Mutational analysis of a minibinder modelled against an acylphosphatase

A phenylalanine at the end of a target helix was the most distinctive residue of the binding site. With an alanine on either side, it formed a small nonpolar patch bordered by arginines and glutamates. The target was an acylphosphatase from the PVC group of bacteria, and the binder was a helical miniprotein of 91 residues. All structures and mutational effects came from computation, with variants judged by interface scores, and none was measured in the laboratory.

Target sequence: MAKPSQLVCVNALFRGRVQGVGFRYTTERIAHAFAVTGFVRNLPDGRVEVQAEGEPAEVHGFIEEIETRMKNNIRERTAQEGPATGQYPDFSILF

Starting binder sequence: MPPPPPSEAARRRAARNRAIAARLRRRLAKLLKRLDKMKRQSEEARRYRRLVIRLLRVMNSGEEPEDAQIELLERRVEALEARVRRLERRQ

Co-folded model of the target and the binder:
Amino acid sequence: MAKPSQLVCVNALFRGRVQGVGFRYTTERIAHAFAVTGFVRNLPDGRVEVQAEGEPAEVHGFIEEIETRMKNNIRERTAQEGPATGQYPDFSILF
Amino acid sequence: MPPPPPSEAARRRAARNRAIAARLRRRLAKLLKRLDKMKRQSEEARRYRRLVIRLLRVMNSGEEPEDAQIELLERRVEALEARVRRLERRQ
């Protein structure tokens, strides 16, 4: 029996020209190409929060693709990584 | 005022992208068959199978592929092929 892969959860916070510019919808569209679950939402302080769970390579590749696609909008990114919670059935926009 | 028709260069890029998408679609269909043949269906294999099905559904929607989408899909299909090879070796 193959040993289960270790799944991670990354919580990334993006600051810059990230709200009102299609960031959330771009993120959700990118997520369709990765085996990730979680969410993207606007925060009241002007940041965008992305939480993603999955295999490390999938999650890290997903975050990297966001950063590449939205390079000119992102002034600052912080991120925390830990074990996956398993609580998300898909990837969605939270309003 | 309607937008002008696309240039010849834009038409050639669209035709190139459609050809690439067709090849990627065939590779994804092959991956799906490989995942379906596995004796054991780990949770990892199930996650990749769902992703492959989702990508095929999106690519069959008739939406014209853009350059950025094609570039991402090329990288993702290559990565999925490598991942499925690893899963097969563990059978």

The starting binder engaged the target mainly through its second and third helices. Binder residues L51, L55 and L72 covered the target patch of A33, F34 and A35, while binder R54 and R76 hydrogen-bonded to the backbone in and beside it. Around this centre, binder R47, E63, R75 and R76 formed salt bridges with target E55, R29, E65 and E58, respectively. Each variant was compared with the template, meaning the best design up to that point, and all mutations were in the binder.

Y48F/L55I/R75M greatly reduced predicted binding, and the variant could not be placed reliably on the target. In the template, Y48 had lain against target A35 and E58 and hydrogen-bonded to the latter, L55 had rested on target A33, and R75 had paired with target E65. The mutations removed a hydroxyl, put a β-branched side chain in a helix and neutralized one partner of a salt bridge. Any of these might have contributed.

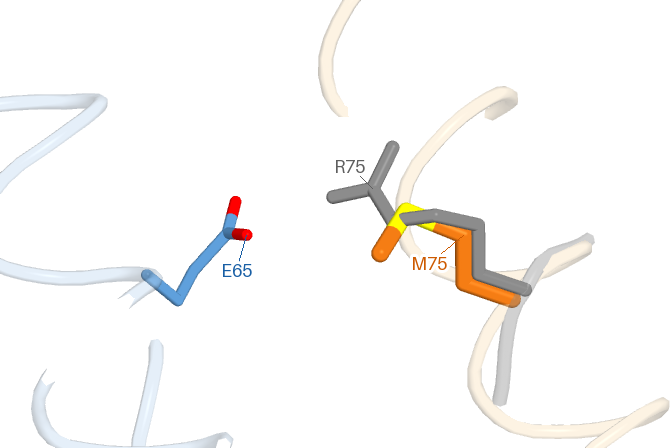
R75M near target E65, with the variant superimposed on the earlier design's pose; in the close-ups the old side chain is gray, the new one orange and target residues blue. In every panel, a dashed line is a polar contact in that particular model; some don't hold up in repeat predictions, and the text doesn't count them.

The variant E44R/R47Q/E63K/L72F was far inferior by the score and had no dependable binding mode. E44R could in principle have relieved a repulsion from target E55, but R47Q gave up the charge that paired with that same glutamate. E63K turned the partner of target R29 positive, and L72F enlarged a side chain that had fitted against target A33, F34 and E65. Lost charge pairing and central crowding were both plausible causes.

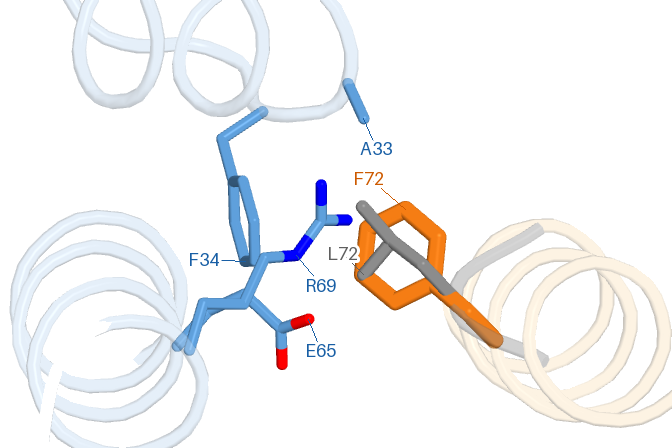
L72F with target A33, F34, E65 and R69.

With E44D/Y48A/V58A/S61E, predicted affinity fell sharply and the docking became uncertain. Aspartate at position 44 retained a negative charge near target E55, and alanine at position 48 could not reproduce the tyrosine's contacts with target A35 and E58. Binder V58 and S61 had made no consistent contact. The loss could not be assigned to any one mutation.

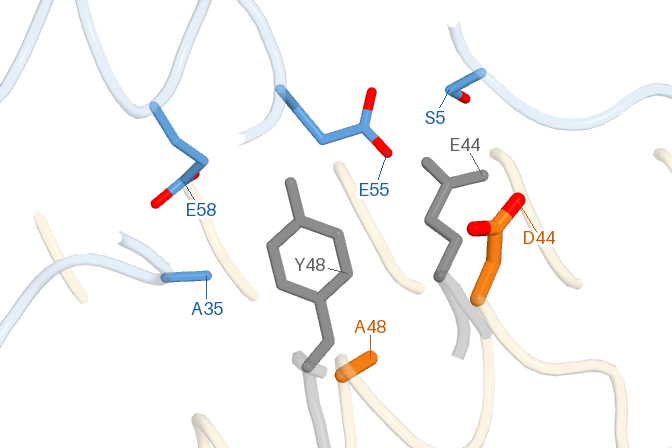
E44D and Y48A with target S5, A35, E55 and E58, the variant overlaid on the earlier design's pose.

E44F/R54H/E63D caused the modelled interface to deteriorate. Binder F44 made no lasting contact with the target, and D63 preserved the salt bridge to target R29. H54 still hydrogen-bonded to the backbone of target H32 and F34, but no longer lay against H32 as arginine had. Elsewhere, binder L51 lost its packing on target A33 and F34, and Y48 its packing on target E58. Poorer coverage of the nonpolar patch may have explained the decline.

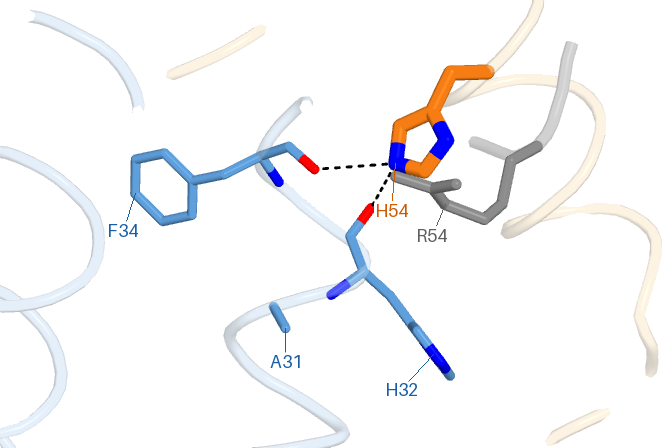
R54H beside target A31, H32 and F34.

R50A/R54K/E66D/Q69M improved predicted binding, and the variant became the template. Binder K54 lay against target H32 and hydrogen-bonded to the backbone of A31 and F34. Such a position suits an amine, because carbonyls at the end of a helix lack their usual helical partners. Binder D66 formed a salt bridge with target R29 where glutamate had made no regular contact, and M69 packed against that arginine, which glutamine had only grazed. Position 50 stayed out of the interface.

Other contacts shifted as well. Binder V58 settled against target H32 and E44 no longer sat close to target E55, while Y48 lost its packing on target E58 and L51 on target A33. Engaging both the charge and the aliphatic stem of target R29 was a reasonable explanation for the gain, although no mutation was tested separately.

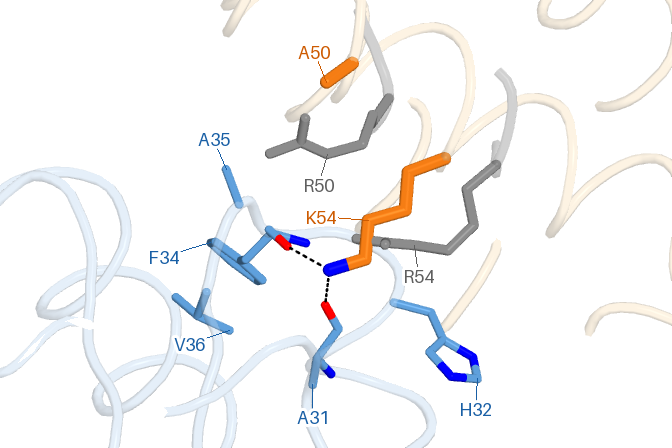
R54K and R50A with target A31, H32, F34, A35 and V36.

R47K/E63K/A68K lowered predicted affinity substantially. K47 kept the salt bridge to target E55 but lost the arginine's packing against it. Binder E63 had only brushed target Y25 and R29 in this template, whereas K63 brought a positive charge close to R29. K68 lay against target R69, as alanine had, and so introduced another cation beside an arginine. Electrostatic repulsion along this positive edge of the site was the likely cause.

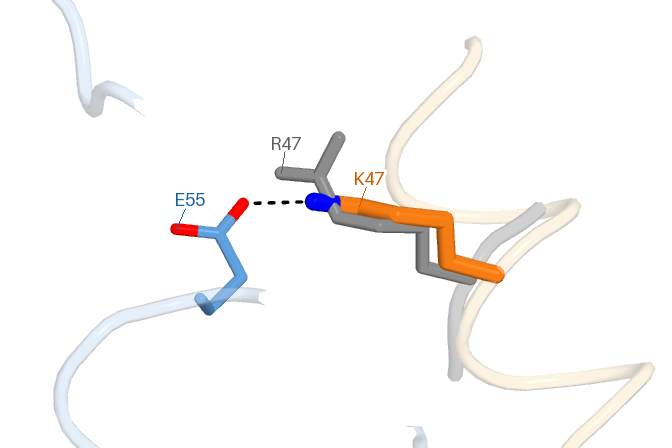
R47K next to target E55.

For L51I/V58I/D66T, the modelled interface deteriorated severely, and no trustworthy arrangement of the complex emerged. In the template, L51 had rested on target F34, V58 on target H32, and D66 had paired with target R29. The isoleucines preserved nonpolar character but altered shape at close contacts, while threonine could not supply the negative charge. Their separate effects remained unknown.

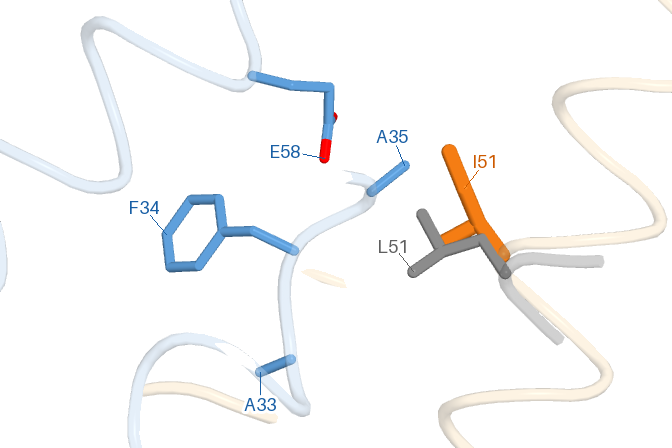
L51I with target A33, F34, A35 and E58.

A68M/M69N/L72I/R75M also produced a large drop in predicted binding, leaving the binder's position unresolved. The template's L72 had lain against target I30, A33, F34 and E65, a snug setting that isoleucine might not have filled in the same way. The other mutations added bulk beside target R69, shortened the side chain covering target R29 and removed the charge facing target E65. Both variants containing R75M had fared badly, but each carried other potentially damaging mutations.

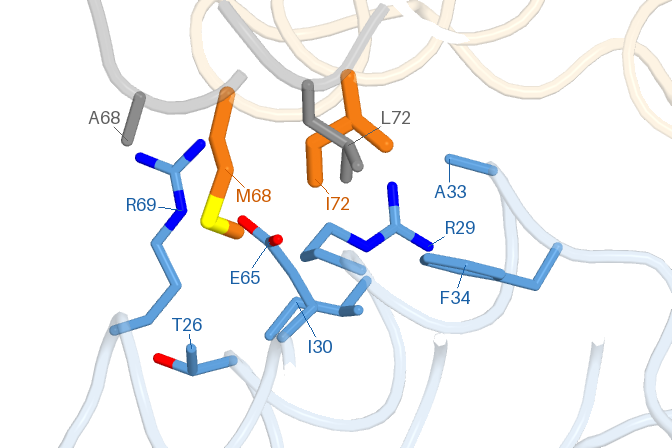
L72I and A68M with target T26, R29, I30, A33, F34, E65 and R69.

Y48A on its own raised predicted affinity and was carried forward. Although the tyrosine had touched target A35 and E58 in the starting design, it had no stable contact in this template, and neither did the alanine. The contacts therefore did not account for the improvement. The same mutation had belonged to an unsuccessful combination on the starting design, showing that a group's outcome need not apply to each member or in a different background.

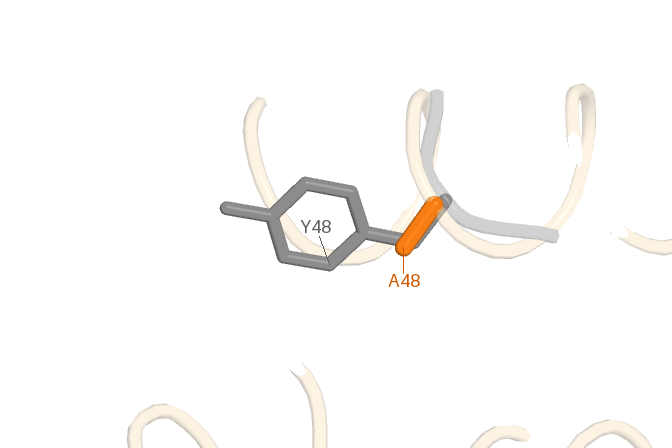
Y48A, with no target residue near enough to be drawn.

A10G left predicted binding essentially unchanged, and the template was kept. The position lay in the binder's first helix, and neither alanine nor glycine engaged the target. Glycine generally destabilizes helices, but no such cost was evident in the interface comparison.

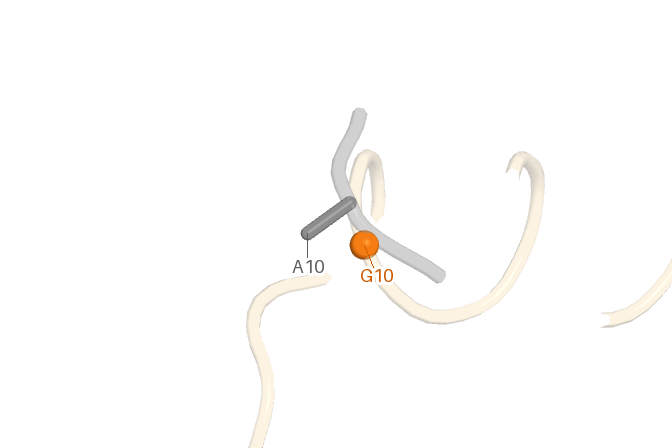
A10G, with no target residue within drawing range.

A68L was inferior by the score. Both alanine and leucine packed against target R69, so the larger side chain gained no new partner. Because this mutation was made alone, it suggested that extra bulk was unwelcome here even without a positive charge. That inference agreed with the poor results of the combinations containing lysine or methionine at binder position 68.

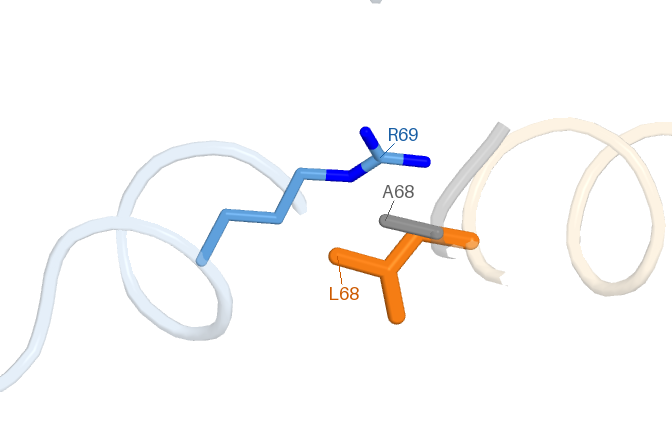
A68L against target R69.

With E63P, predicted affinity stayed about level, and the mutation was not retained. In this template, E63 of the binder loop formed a salt bridge with target R29, whereas proline only skimmed that residue. The bridge thus appeared dispensable, perhaps because binder D66 offered the arginine another partner. Losing the negative charge was tolerated, whereas both combinations that reversed it had done very poorly.

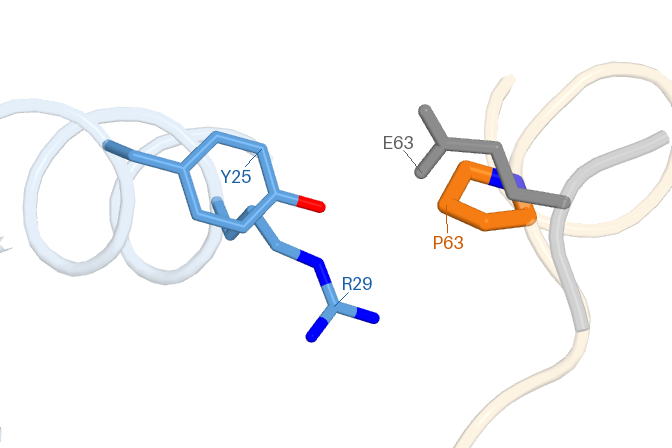
E63P near target Y25 and R29.

M69W made no appreciable difference to predicted binding, so methionine remained. Tryptophan preserved the packing against target R29 and also reached target A33. Binder position 69 evidently had room for a large ring, unlike what the results suggested for its neighbour, but the added contact brought no net benefit.

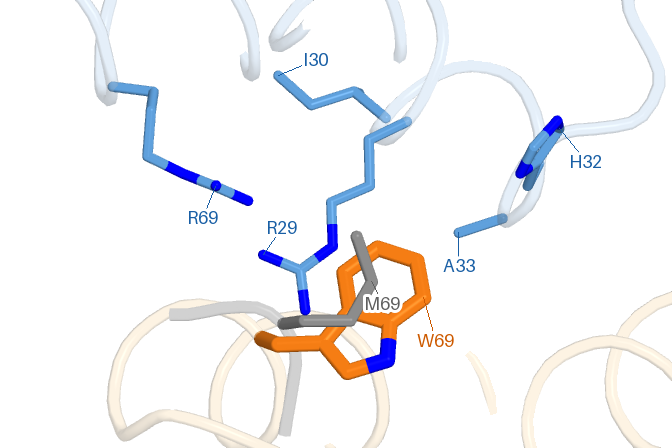
M69W with target R29, I30, H32, A33 and R69.

R47K/V58T/L73V was comparable to the template by the score and was not adopted. Binder K47 maintained the packing and salt bridge with target E55, while exchanging contact with target L7 for a hydrogen bond to S5. T58 stayed against target H32 and added a hydrogen bond to its backbone, and V73, like leucine, made only marginal contact with target A33. These gains may have been offset by losses between binder L51 and target F34, binder A68 and target R69, and binder R83 and target E58. The tolerance of R47K here pointed to E63K and A68K as the likelier liabilities in the earlier triple-lysine variant.

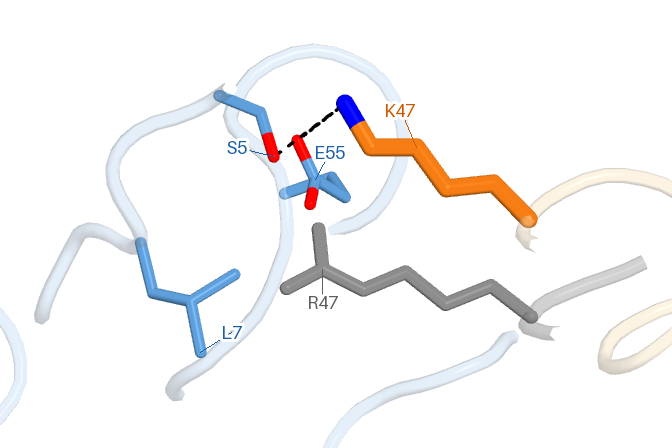
R47K with target S5, L7 and E55.

A21L/V52A/S61E improved the modelled interface and provided the new template. None of these positions, in the binder's first helix, second helix and following loop, touched the target consistently before or after mutation. The contact gained was elsewhere, a hydrogen bond from binder E63 to target Y25. The mutations may have adjusted the helical bundle or the loop indirectly, but neither the mechanism nor the responsible mutation was established.

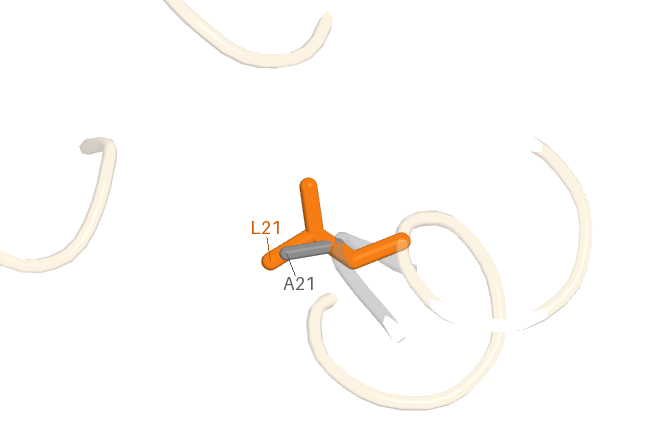
A21L, which had no target residue close enough to show.

Predicted binding was about the same after E8P/D36E/A45V/A68G, and the template stood. Binder positions 8, 36 and 45 remained clear of the target. At position 68, the alanine's packing against target R69 gave way to a hydrogen bond from the glycine backbone to that arginine. This was consistent with a close approach that accommodated small residues more readily than large ones.

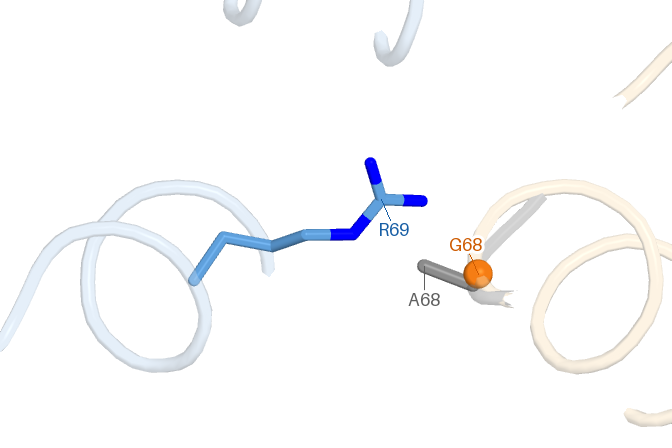
A68G beside target R69.

L55F reduced predicted affinity. Phenylalanine lay on target A33, just as leucine had, and acquired no additional partner. The contacts gave no direct explanation, although a rigid ring may have fitted this shallow surface less well. Isoleucine, the other replacement tried here, had appeared only in an unsuccessful combination, so leucine remained the best-supported choice.

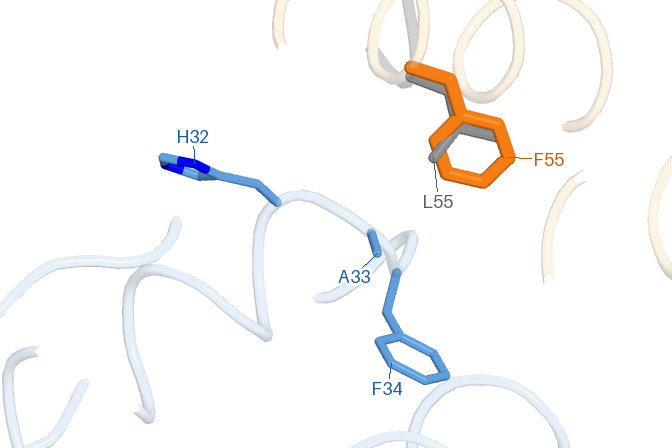
L55F with target H32, A33 and F34.

P6D had a negligible effect on predicted binding and was not carried forward. The position lay in the binder's N-terminal loop, where neither residue made sustained contact with the target, so the added charge had no evident partner or opponent.

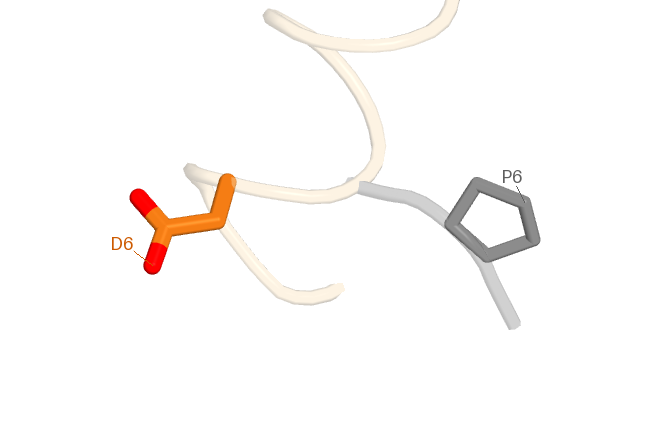
P6D, with the old binder superimposed on the new pose and no target residue near enough to be drawn.

The best design overall was the template obtained with A21L/V52A/S61E, which differed from the start by A21L/Y48A/R50A/V52A/R54K/S61E/E66D/Q69M. It was far superior to the starting design by the score, and its interface was predicted with confidence.

Final binder sequence: MPPPPPSEAARRRAARNRAILARLRRRLAKLLKRLDKMKRQSEEARRARALAIKLLRVMNEGEEPDDAMIELLERRVEALEARVRRLERRQ

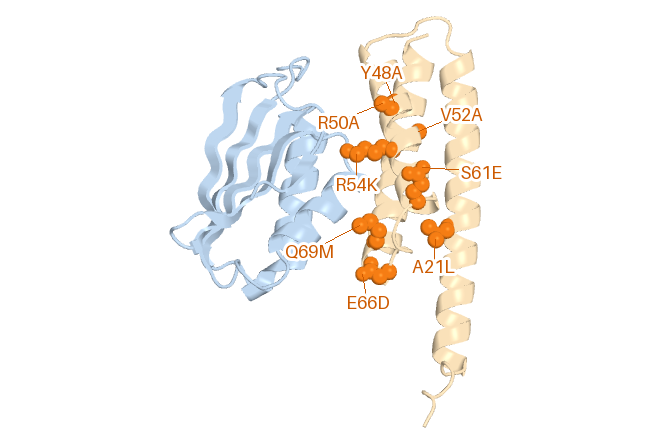
The final complex, with the target in pale blue, the binder in pale orange and side chains that differ from the start as orange spheres.

Taken together, the predictions favored a compact nonpolar centre, with binder L51 on target F34, L55 on target A33, L72 across target I30, A33, F34 and E65, and V58 against target H32. Binder K54 and R76 supplied hydrogen bonds to the target backbone at A31, A33 and F34. The acidic side of the site was matched by cations, with binder R47 facing target E55, R75 facing E65, R76 facing E58, and R83 bridging E55 and E58. Target R29 was best served by an acid at binder position 66 and a long nonpolar or aromatic side chain at 69. Binder E63 reached target Y25 in the final model, although proline had been tolerated there earlier. Several of these preferences rested on retained contacts and grouped mutations.

The clearest things to avoid, according to single mutations, were added bulk at binder position 68 and an aromatic ring at 55, while alanine was preferable to tyrosine at 48 once the ring had lost its contacts. With less certainty, the predictions also disfavored positive charge near target R29 and R69, reshaping the leucines over the central patch, and removing the charges that paired with target E65 and R29 from binder positions 75 and 66.